Side-chain swaps in a minibinder against a HIT domain-containing protein

The target is a HIT domain-containing protein from Actinomycetes.

Target sequence: MIDRVNRVPWDEDAYLELVRRACFICEVLADNPDYPHHVAHRDERAIVFLSKFPFMRGHVLVAPVDHHEHVIGDFPVEEYLELQRVVHAVGQALPRLVPTERLYVLSLGSQQGNRHVHWHLAPLPPGVPYERQQIAAFSADHGYLEIPPEEMAALATALGEEVASALGR

Starting binder: GLFFDIANMTIEELKELLKYLIRRLRELQKEIDEIEDSPDADDPEGKKEVFELEIEILATSYVIMELIDQ

Predicted structure:
Amino acid sequence: MIDRVNRVPWDEDAYLELVRRACFICEVLADNPDYPHHVAHRDERAIVFLSKFPFMRGHVLVAPVDHHEHVIGDFPVEEYLELQRVVHAVGQALPRLVPTERLYVLSLGSQQGNRHVHWHLAPLPPGVPYERQQIAAFSADHGYLEIPPEEMAALATALGEEVASALGR
Amino acid sequence: GLFFDIANMTIEELKELLKYLIRRLRELQKEIDEIEDSPDADDPEGKKEVFELEIEILATSYVIMELIDQ
Repeated sequence: MIDRVNRVPWDEDAYLELVRRACFICEVLADNPDYPHHVAHRDERAIVFLSKFPFMRGHVLVAPVDHHEHVIGDFPVEEYLELQRVVHAVGQALPRLVPTERLYVLSLGSQQGNRHVHWHLAPLPPGVPYERQQIAAFSADHGYLEIPPEEMAALATALGEEVASALGR
Repeated sequence: GLFFDIANMTIEELKELLKYLIRRLRELQKEIDEIEDSPDADDPEGKKEVFELEIEILATSYVIMELIDQ
């Protein structure tokens, strides 16, 4: 069951300034103050940050630091596997930090509005019948979850500690 | 429906597309709510109608996510 009490419906007028041509991932990597995000982890290869429009607690993005536009063809195999190690570390950590019945991991490759490849990790909480779980994890129809900034900051910190530990800092 | 040639749209056209998609998303959810509140909710035809609407919701959601910063 999706918790609608804490969800913000999409307002057709509220998000127009988020329609931009710049790569938001590169802008986050550059610490551009117009692109604030809760960053959980950053190293030479990867950045891990919380979605600004999460469908559930723990909705996370992982992206390469390098602006790659093809999920396979732009990566030498060792760089791909190193990035996937970060994805795996995040995926291991999320069920310990947020309610999770099923973790979905997804990359659609480059998109017209965002060419910088990235992976979504969506830890779907309990309460959704199996036949609806994939749709629930990735449908925007109920809006996004409004999470207080201090809870977002705490989650980013806890996730970063788990990821650093898993990667053997 | 609208062909989404985002690469050739102006910023103003992209903003209008986002507004349209958000309105469409609300219309789709309202249609689902009406079916689920009706006597047809448990019928195979009612379930098929909800499934078709959920497919359109998912596709609409992906385009919305492409248009805004994540």

Every structure and every change in binding described here is a computer prediction, not a measurement.

Would you keep L25D/R26M or drop it? Drop it; predicted binding suffers. In the starting design, our first baseline, Leu25 in helix 1 rests against target Asp141, while Arg26 forms a salt bridge with target Glu12 and a hydrogen bond to the backbone of target Trp10. The candidate cannot be placed reliably. Charge repulsion at position 25 and loss of the arginine's bonds are both plausible causes.

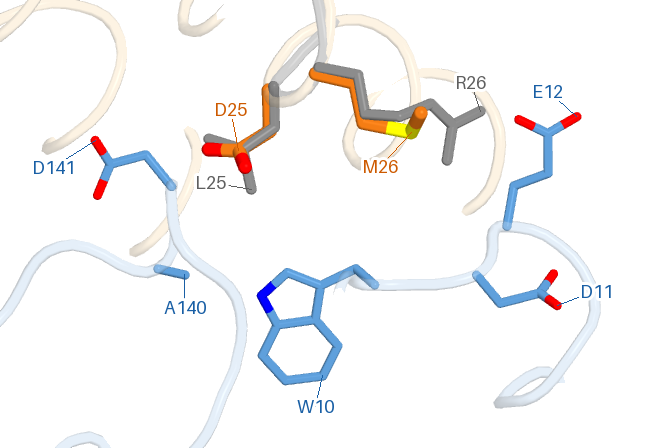
L25D/R26M laid onto the baseline pose, with old side chains gray, new ones orange, and target Trp10, Glu12 and Asp141 blue. These views use one predicted model apiece and draw its polar contacts as dashes; the text follows the consensus of the predictions, so the two can differ.

Is binding tighter, looser or the same with L18F/Q70M? Tighter, by prediction, and this becomes the baseline. In helix 1, Leu18 touches only target Tyr15, whereas Phe18 also reaches target Glu12 and Val19. At the binder's tail, Met70 trades glutamine's contacts with target Phe24 and Lys52 for packing against target Phe53 and Phe55. Either swap could help by covering more nonpolar surface.

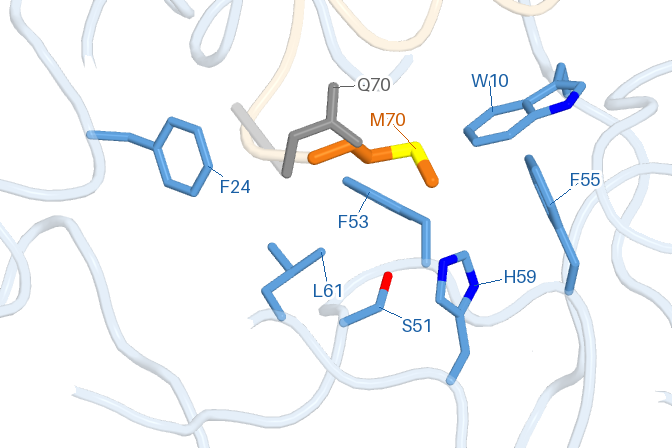
Q70M among target Phe24, Phe53 and Phe55.

Does F18H raise, lower or preserve binding? It lowers predicted binding sharply, so Phe18 stays. The phenyl ring lies against target Glu12, Tyr15 and Val19, and with histidine no dependable pose emerges. The smaller, more polar ring probably suits this largely nonpolar patch poorly.

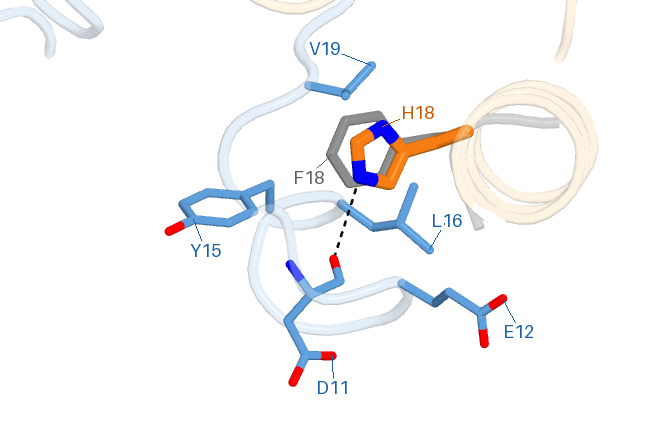
F18H beside target Glu12, Tyr15 and Val19.

Is R23E/E54R likely to gain or lose affinity? Likely neither; predicted affinity holds, and the baseline is unchanged. Arg23 in helix 1 only grazes target Glu12, and Glu23 has no lasting partner. In helix 2, Glu54 pairs with target Arg132 and touches target Ile135, while Arg54 lies against target Glu131 instead. The binder shifts its position, which may be how it absorbs two charge reversals.

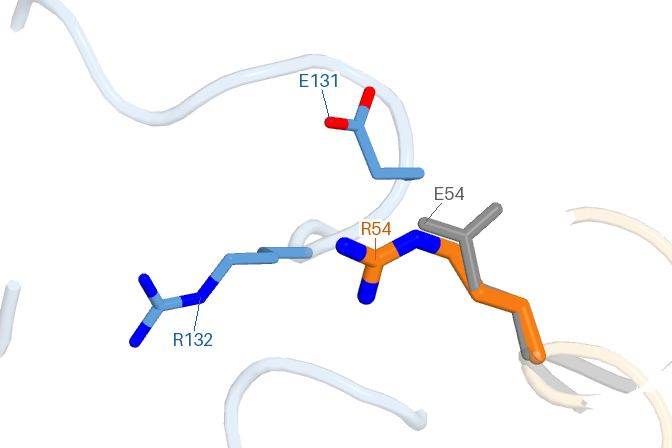
E54R near target Glu131 and Arg132, with the old binder laid onto the new pose.

Would the binder hold on more firmly with Y62L/M70Q? Yes, the modelled hold is firmer, and both swaps carry forward. Leu62 in helix 2 keeps tyrosine's contacts with target Leu108 and Phe138, suggesting the ring is dispensable. The restored Gln70 leaves target Phe53 and Phe55 for target Phe24, Leu61 and His120. Its side chain hydrogen-bonds to target Ser51, and its backbone to target His37 and Lys52. Neither swap can be credited alone.

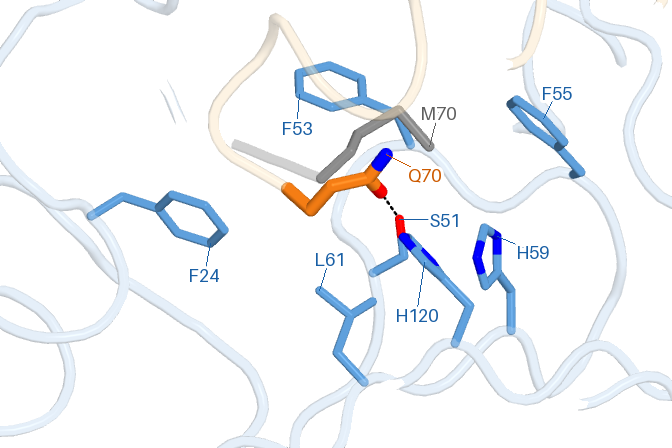
M70Q among target Phe24, Ser51, Leu61 and His120.

What does K15A do to the interaction? It is predicted to tighten it, and Ala15 joins the baseline. Lys15 in helix 1 lies on target Leu16 and Val19, whereas alanine sits against target Tyr15 and Leu16. A methyl group may fit this nonpolar surface better than a long, charged chain. The gain comes even though binder Asp69 loses its hold on target Leu18.

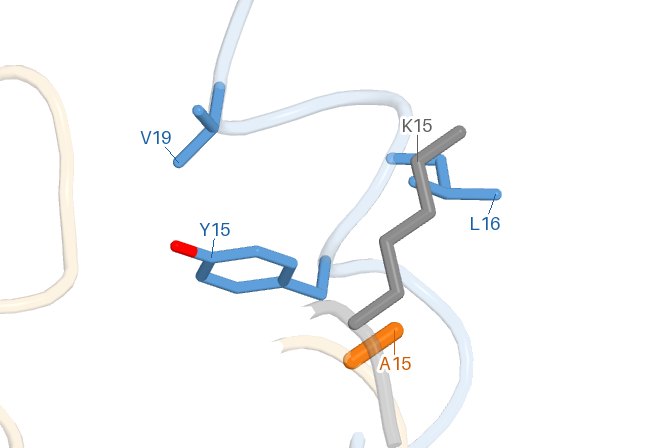
K15A facing target Tyr15, Leu16 and Val19.

Would you keep or drop A15S/F18M/L25G/L58F? Drop it; computed binding suffers badly. Ser15 loses target Tyr15, Met18 exchanges target Glu12 and Leu18 for Trp10, and Gly25 gives up leucine's packing against target Ala140 and Asp141. In helix 2, Phe58 keeps target Ile135 and Phe138 and adds Gln134. Thinner packing along helix 1 is a likely cause, and glycine may also destabilize the helix.

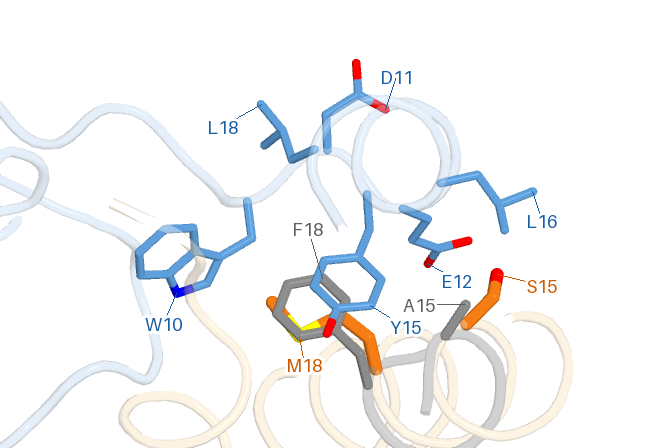
F18M and A15S near target Trp10, Tyr15 and Leu16.

What is the verdict on I6L: tighter, looser or the same? The same, by prediction, so the baseline keeps Ile6. This residue in the binder's opening loop hydrogen-bonds to target Gln112 through its backbone, as leucine does too. That probably explains why the exchange matters so little.

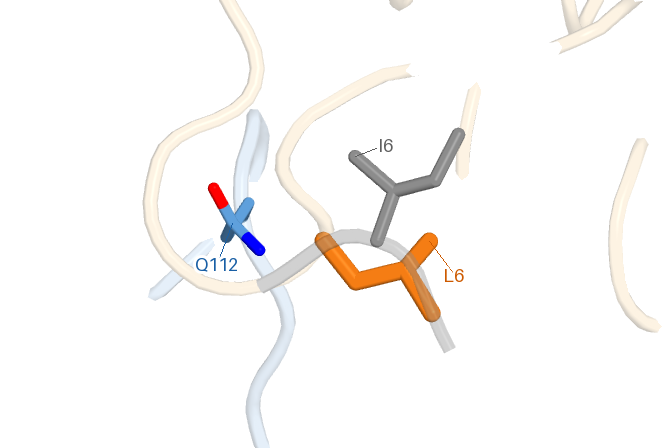
I6L beside target Gln112.

Consider A7S/E54A: does it raise, lower or preserve binding? It lowers predicted binding greatly and is set aside. In the baseline, the loop backbone at Ala7 bonds to target Gln112, and Glu54 forms a salt bridge with target Arg132. The candidate has no trustworthy pose. Alanine cannot make that bridge, but the earlier candidate carrying Arg54 lost it without harm, so the contacts do not fully explain this result.

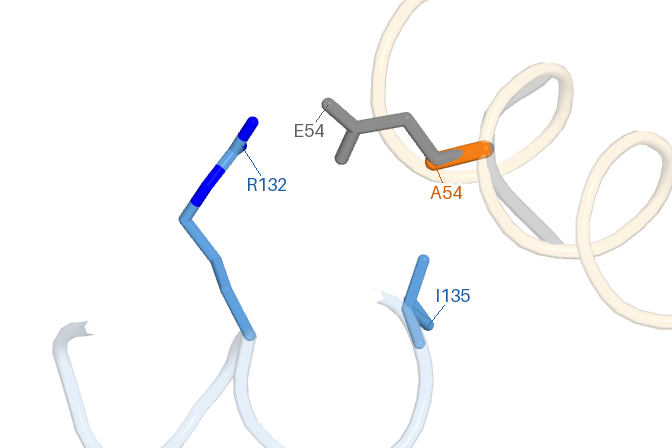
E54A laid onto the baseline pose near target Arg132 and Ile135.

Should R26E be expected to gain or lose affinity? It is expected to lose affinity, so Arg26 stays. Arginine bonds to the backbone of target Trp10 and pairs with target Glu12, while glutamate finds no stable contact. This single swap suggests that the site rewards a positively charged hydrogen-bond donor, and an acid there may also be repelled.

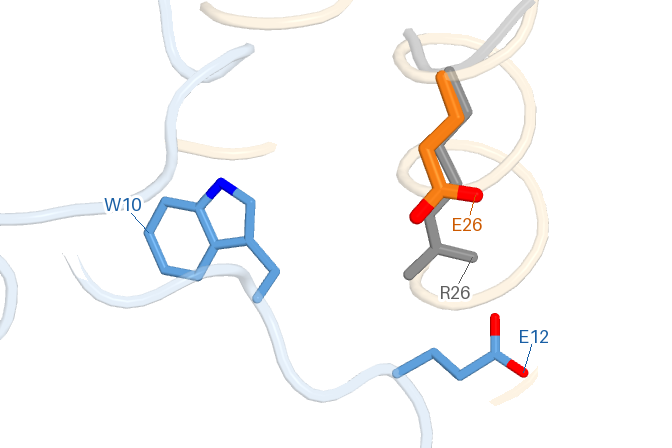
R26E beside target Trp10 and Glu12.

Would R26E/I57P/E66F/L67H give a firmer grip? No, the predicted grip is far weaker, with no reliable pose, and the baseline stands. Besides repeating R26E, the candidate alters three helix 2 residues. Ile57 packs against target Asp141, Glu66 hydrogen-bonds to target His118 and His120, and the backbone of Leu67 bonds to target Tyr15. Proline may disrupt the helix, and phenylalanine cannot make glutamate's side-chain bonds, but the blame cannot be divided.

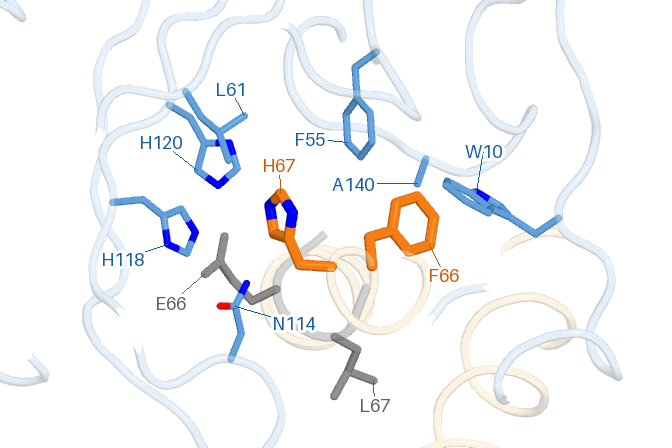
E66F and L67H laid onto the baseline pose near target Trp10, His118 and His120.

How does I11E/F18L/Q29R/I64F affect the interaction? The modelled interaction holds about level, and none of the swaps is adopted. In helix 1, Glu11 keeps target Arg21 but loses Leu16, and Leu18 keeps target Tyr15 while trading target Glu12 and Leu18 for Val19. Where Gln29 only brushes target Asp141 and His142, Arg29 makes a salt bridge and a hydrogen bond, though it nears the like charge of target Arg4. In helix 2, Phe64 keeps target Trp10 and adds Ala140. Gains and losses may cancel.

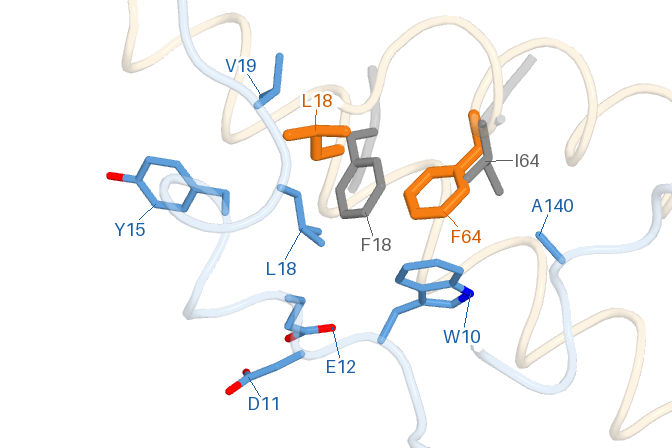
F18L and I64F near target Trp10, Tyr15, Val19 and Ala140.

Is A15M/F51I/L62I/L67Q one to keep or drop? Drop it; predicted binding falls steeply, and no convincing pose is found. In the baseline, Ala15 sits against target Tyr15 and Leu16, Phe51 against target Ile135, and Leu62 against target Leu108 and Phe138, while the Leu67 backbone bonds to target Tyr15. Methionine may crowd the alanine site, but any of the three helix 2 swaps could contribute.

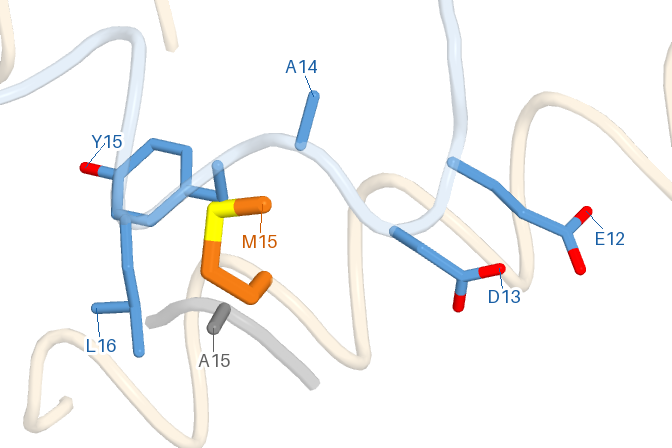
A15M laid onto the baseline pose near target Glu12, Tyr15 and Leu16.

Does E54D/I57V/I64R/E66Y make binding tighter, looser or the same? Much looser, as computed, so it is discarded. Asp54 retains the bridge to target Arg132, and Val57 moves from target Asp141 to Ile135. Arg64 still touches target Trp10 but brings a charge to a nonpolar contact. Tyr66 loses glutamate's hydrogen bonds to target His118 and His120. The last two swaps are plausible causes, though neither is tested alone.

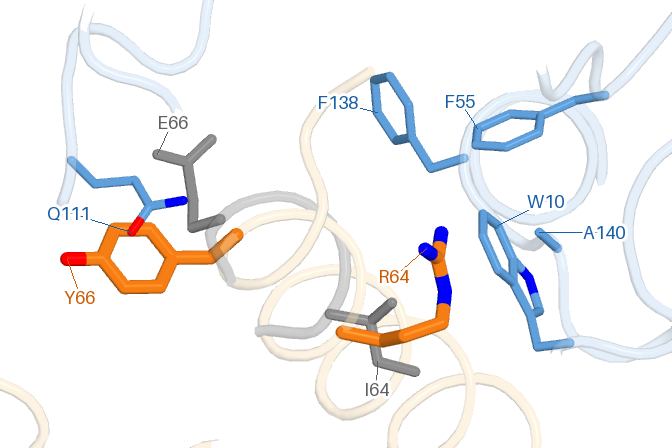
E66Y and I64R near target Trp10 and Gln111, with the old binder laid onto the new pose.

Does I6F/F18Y/E66Y/L67M raise, lower or preserve binding? It lowers predicted binding, and the baseline remains. Phe6 loses the backbone bond to target Gln112. Tyr18 keeps phenylalanine's packing and adds a bond to the backbone of target Asp11, while Met67 adds packing against target Tyr15. Tyr66 bonds to the backbone of target Leu108 but again lacks the bonds to target His118 and His120. The losses at positions 6 and 66 may outweigh the additions.

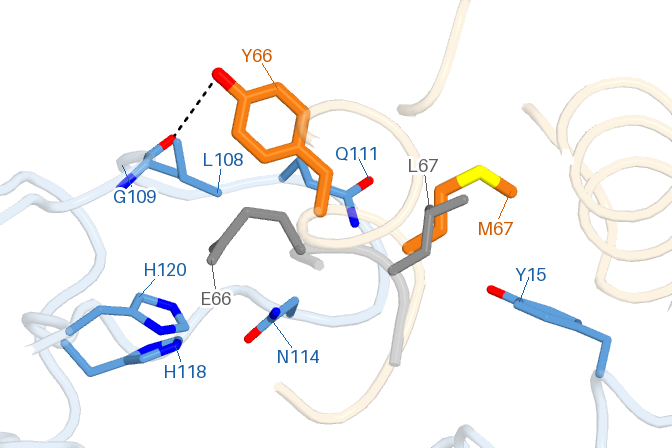
E66Y and L67M among target Tyr15, Leu108, His118 and His120.

Is I6L/L14K/Q29R/Q70M likely to gain or lose affinity? It is predicted to gain, and it becomes the baseline. Leu6, neutral on its own, keeps the backbone bond to target Gln112. In helix 1, Lys14 retains leucine's contact with target Tyr15 and also reaches target Gln112, and Arg29 again turns a glancing touch into bonds with target Asp141 and His142. Met70 gives up glutamine's bonds, packs against target Phe55 and His120, and bonds through its backbone to target Asn114 and His118. Arg29 also appeared in a level candidate, and position 70 has changed both ways in improved ones, so the benefit may depend on the combination.

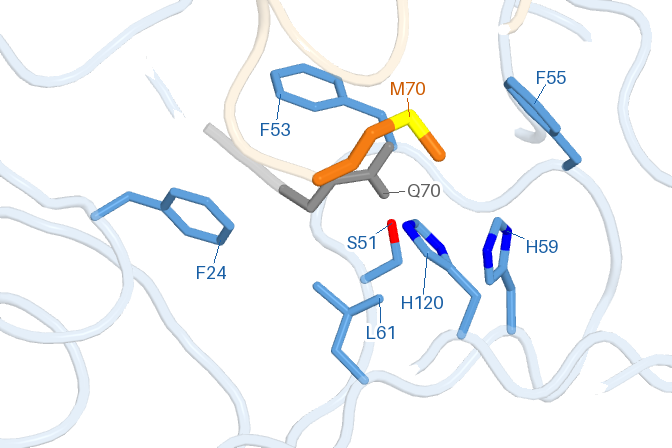
Q70M among target Phe24, Ser51, Phe55 and His120.

That candidate is the best overall and is predicted to bind far better than the start, from which it differs by I6L/L14K/K15A/L18F/Q29R/Y62L/Q70M.

Final binder: GLFFDLANMTIEEKAELFKYLIRRLRELRKEIDEIEDSPDADDPEGKKEVFELEIEILATSLVIMELIDM

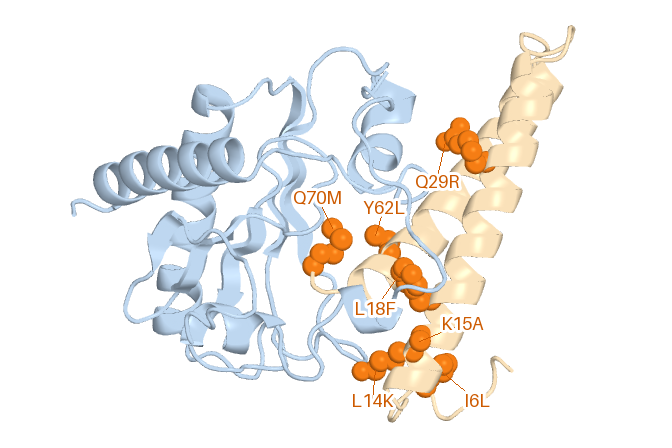
The final complex, with the target pale blue, the binder pale orange, and side chains that differ from the start as orange spheres.

What does this target want from a binder? Along helix 1, the predictions favor a small alanine at 15 and a nonpolar ring at 18 against the surface around target Tyr15, plus arginine at 26 for target Trp10 and Glu12. Single swaps support these three choices. With less direct evidence, they favor leucine at 25 and arginine at 29 near target Asp141.

Along helix 2, the favored design sets nonpolar side chains at 51, 58, 62 and 65 against target Ile135, Phe138, Leu108 and Phe55. It keeps glutamate at 54, opposite target Arg132, and at 66, beside target Gln111. In the tail, either methionine or glutamine can serve at 70. The predictions argue against lysine at 15, histidine at 18 and glutamate at 26. From combined swaps only, they also caution against glycine or aspartate at 25, alanine at 54, proline within helix 2, arginine at 64 and aromatic rings at 66.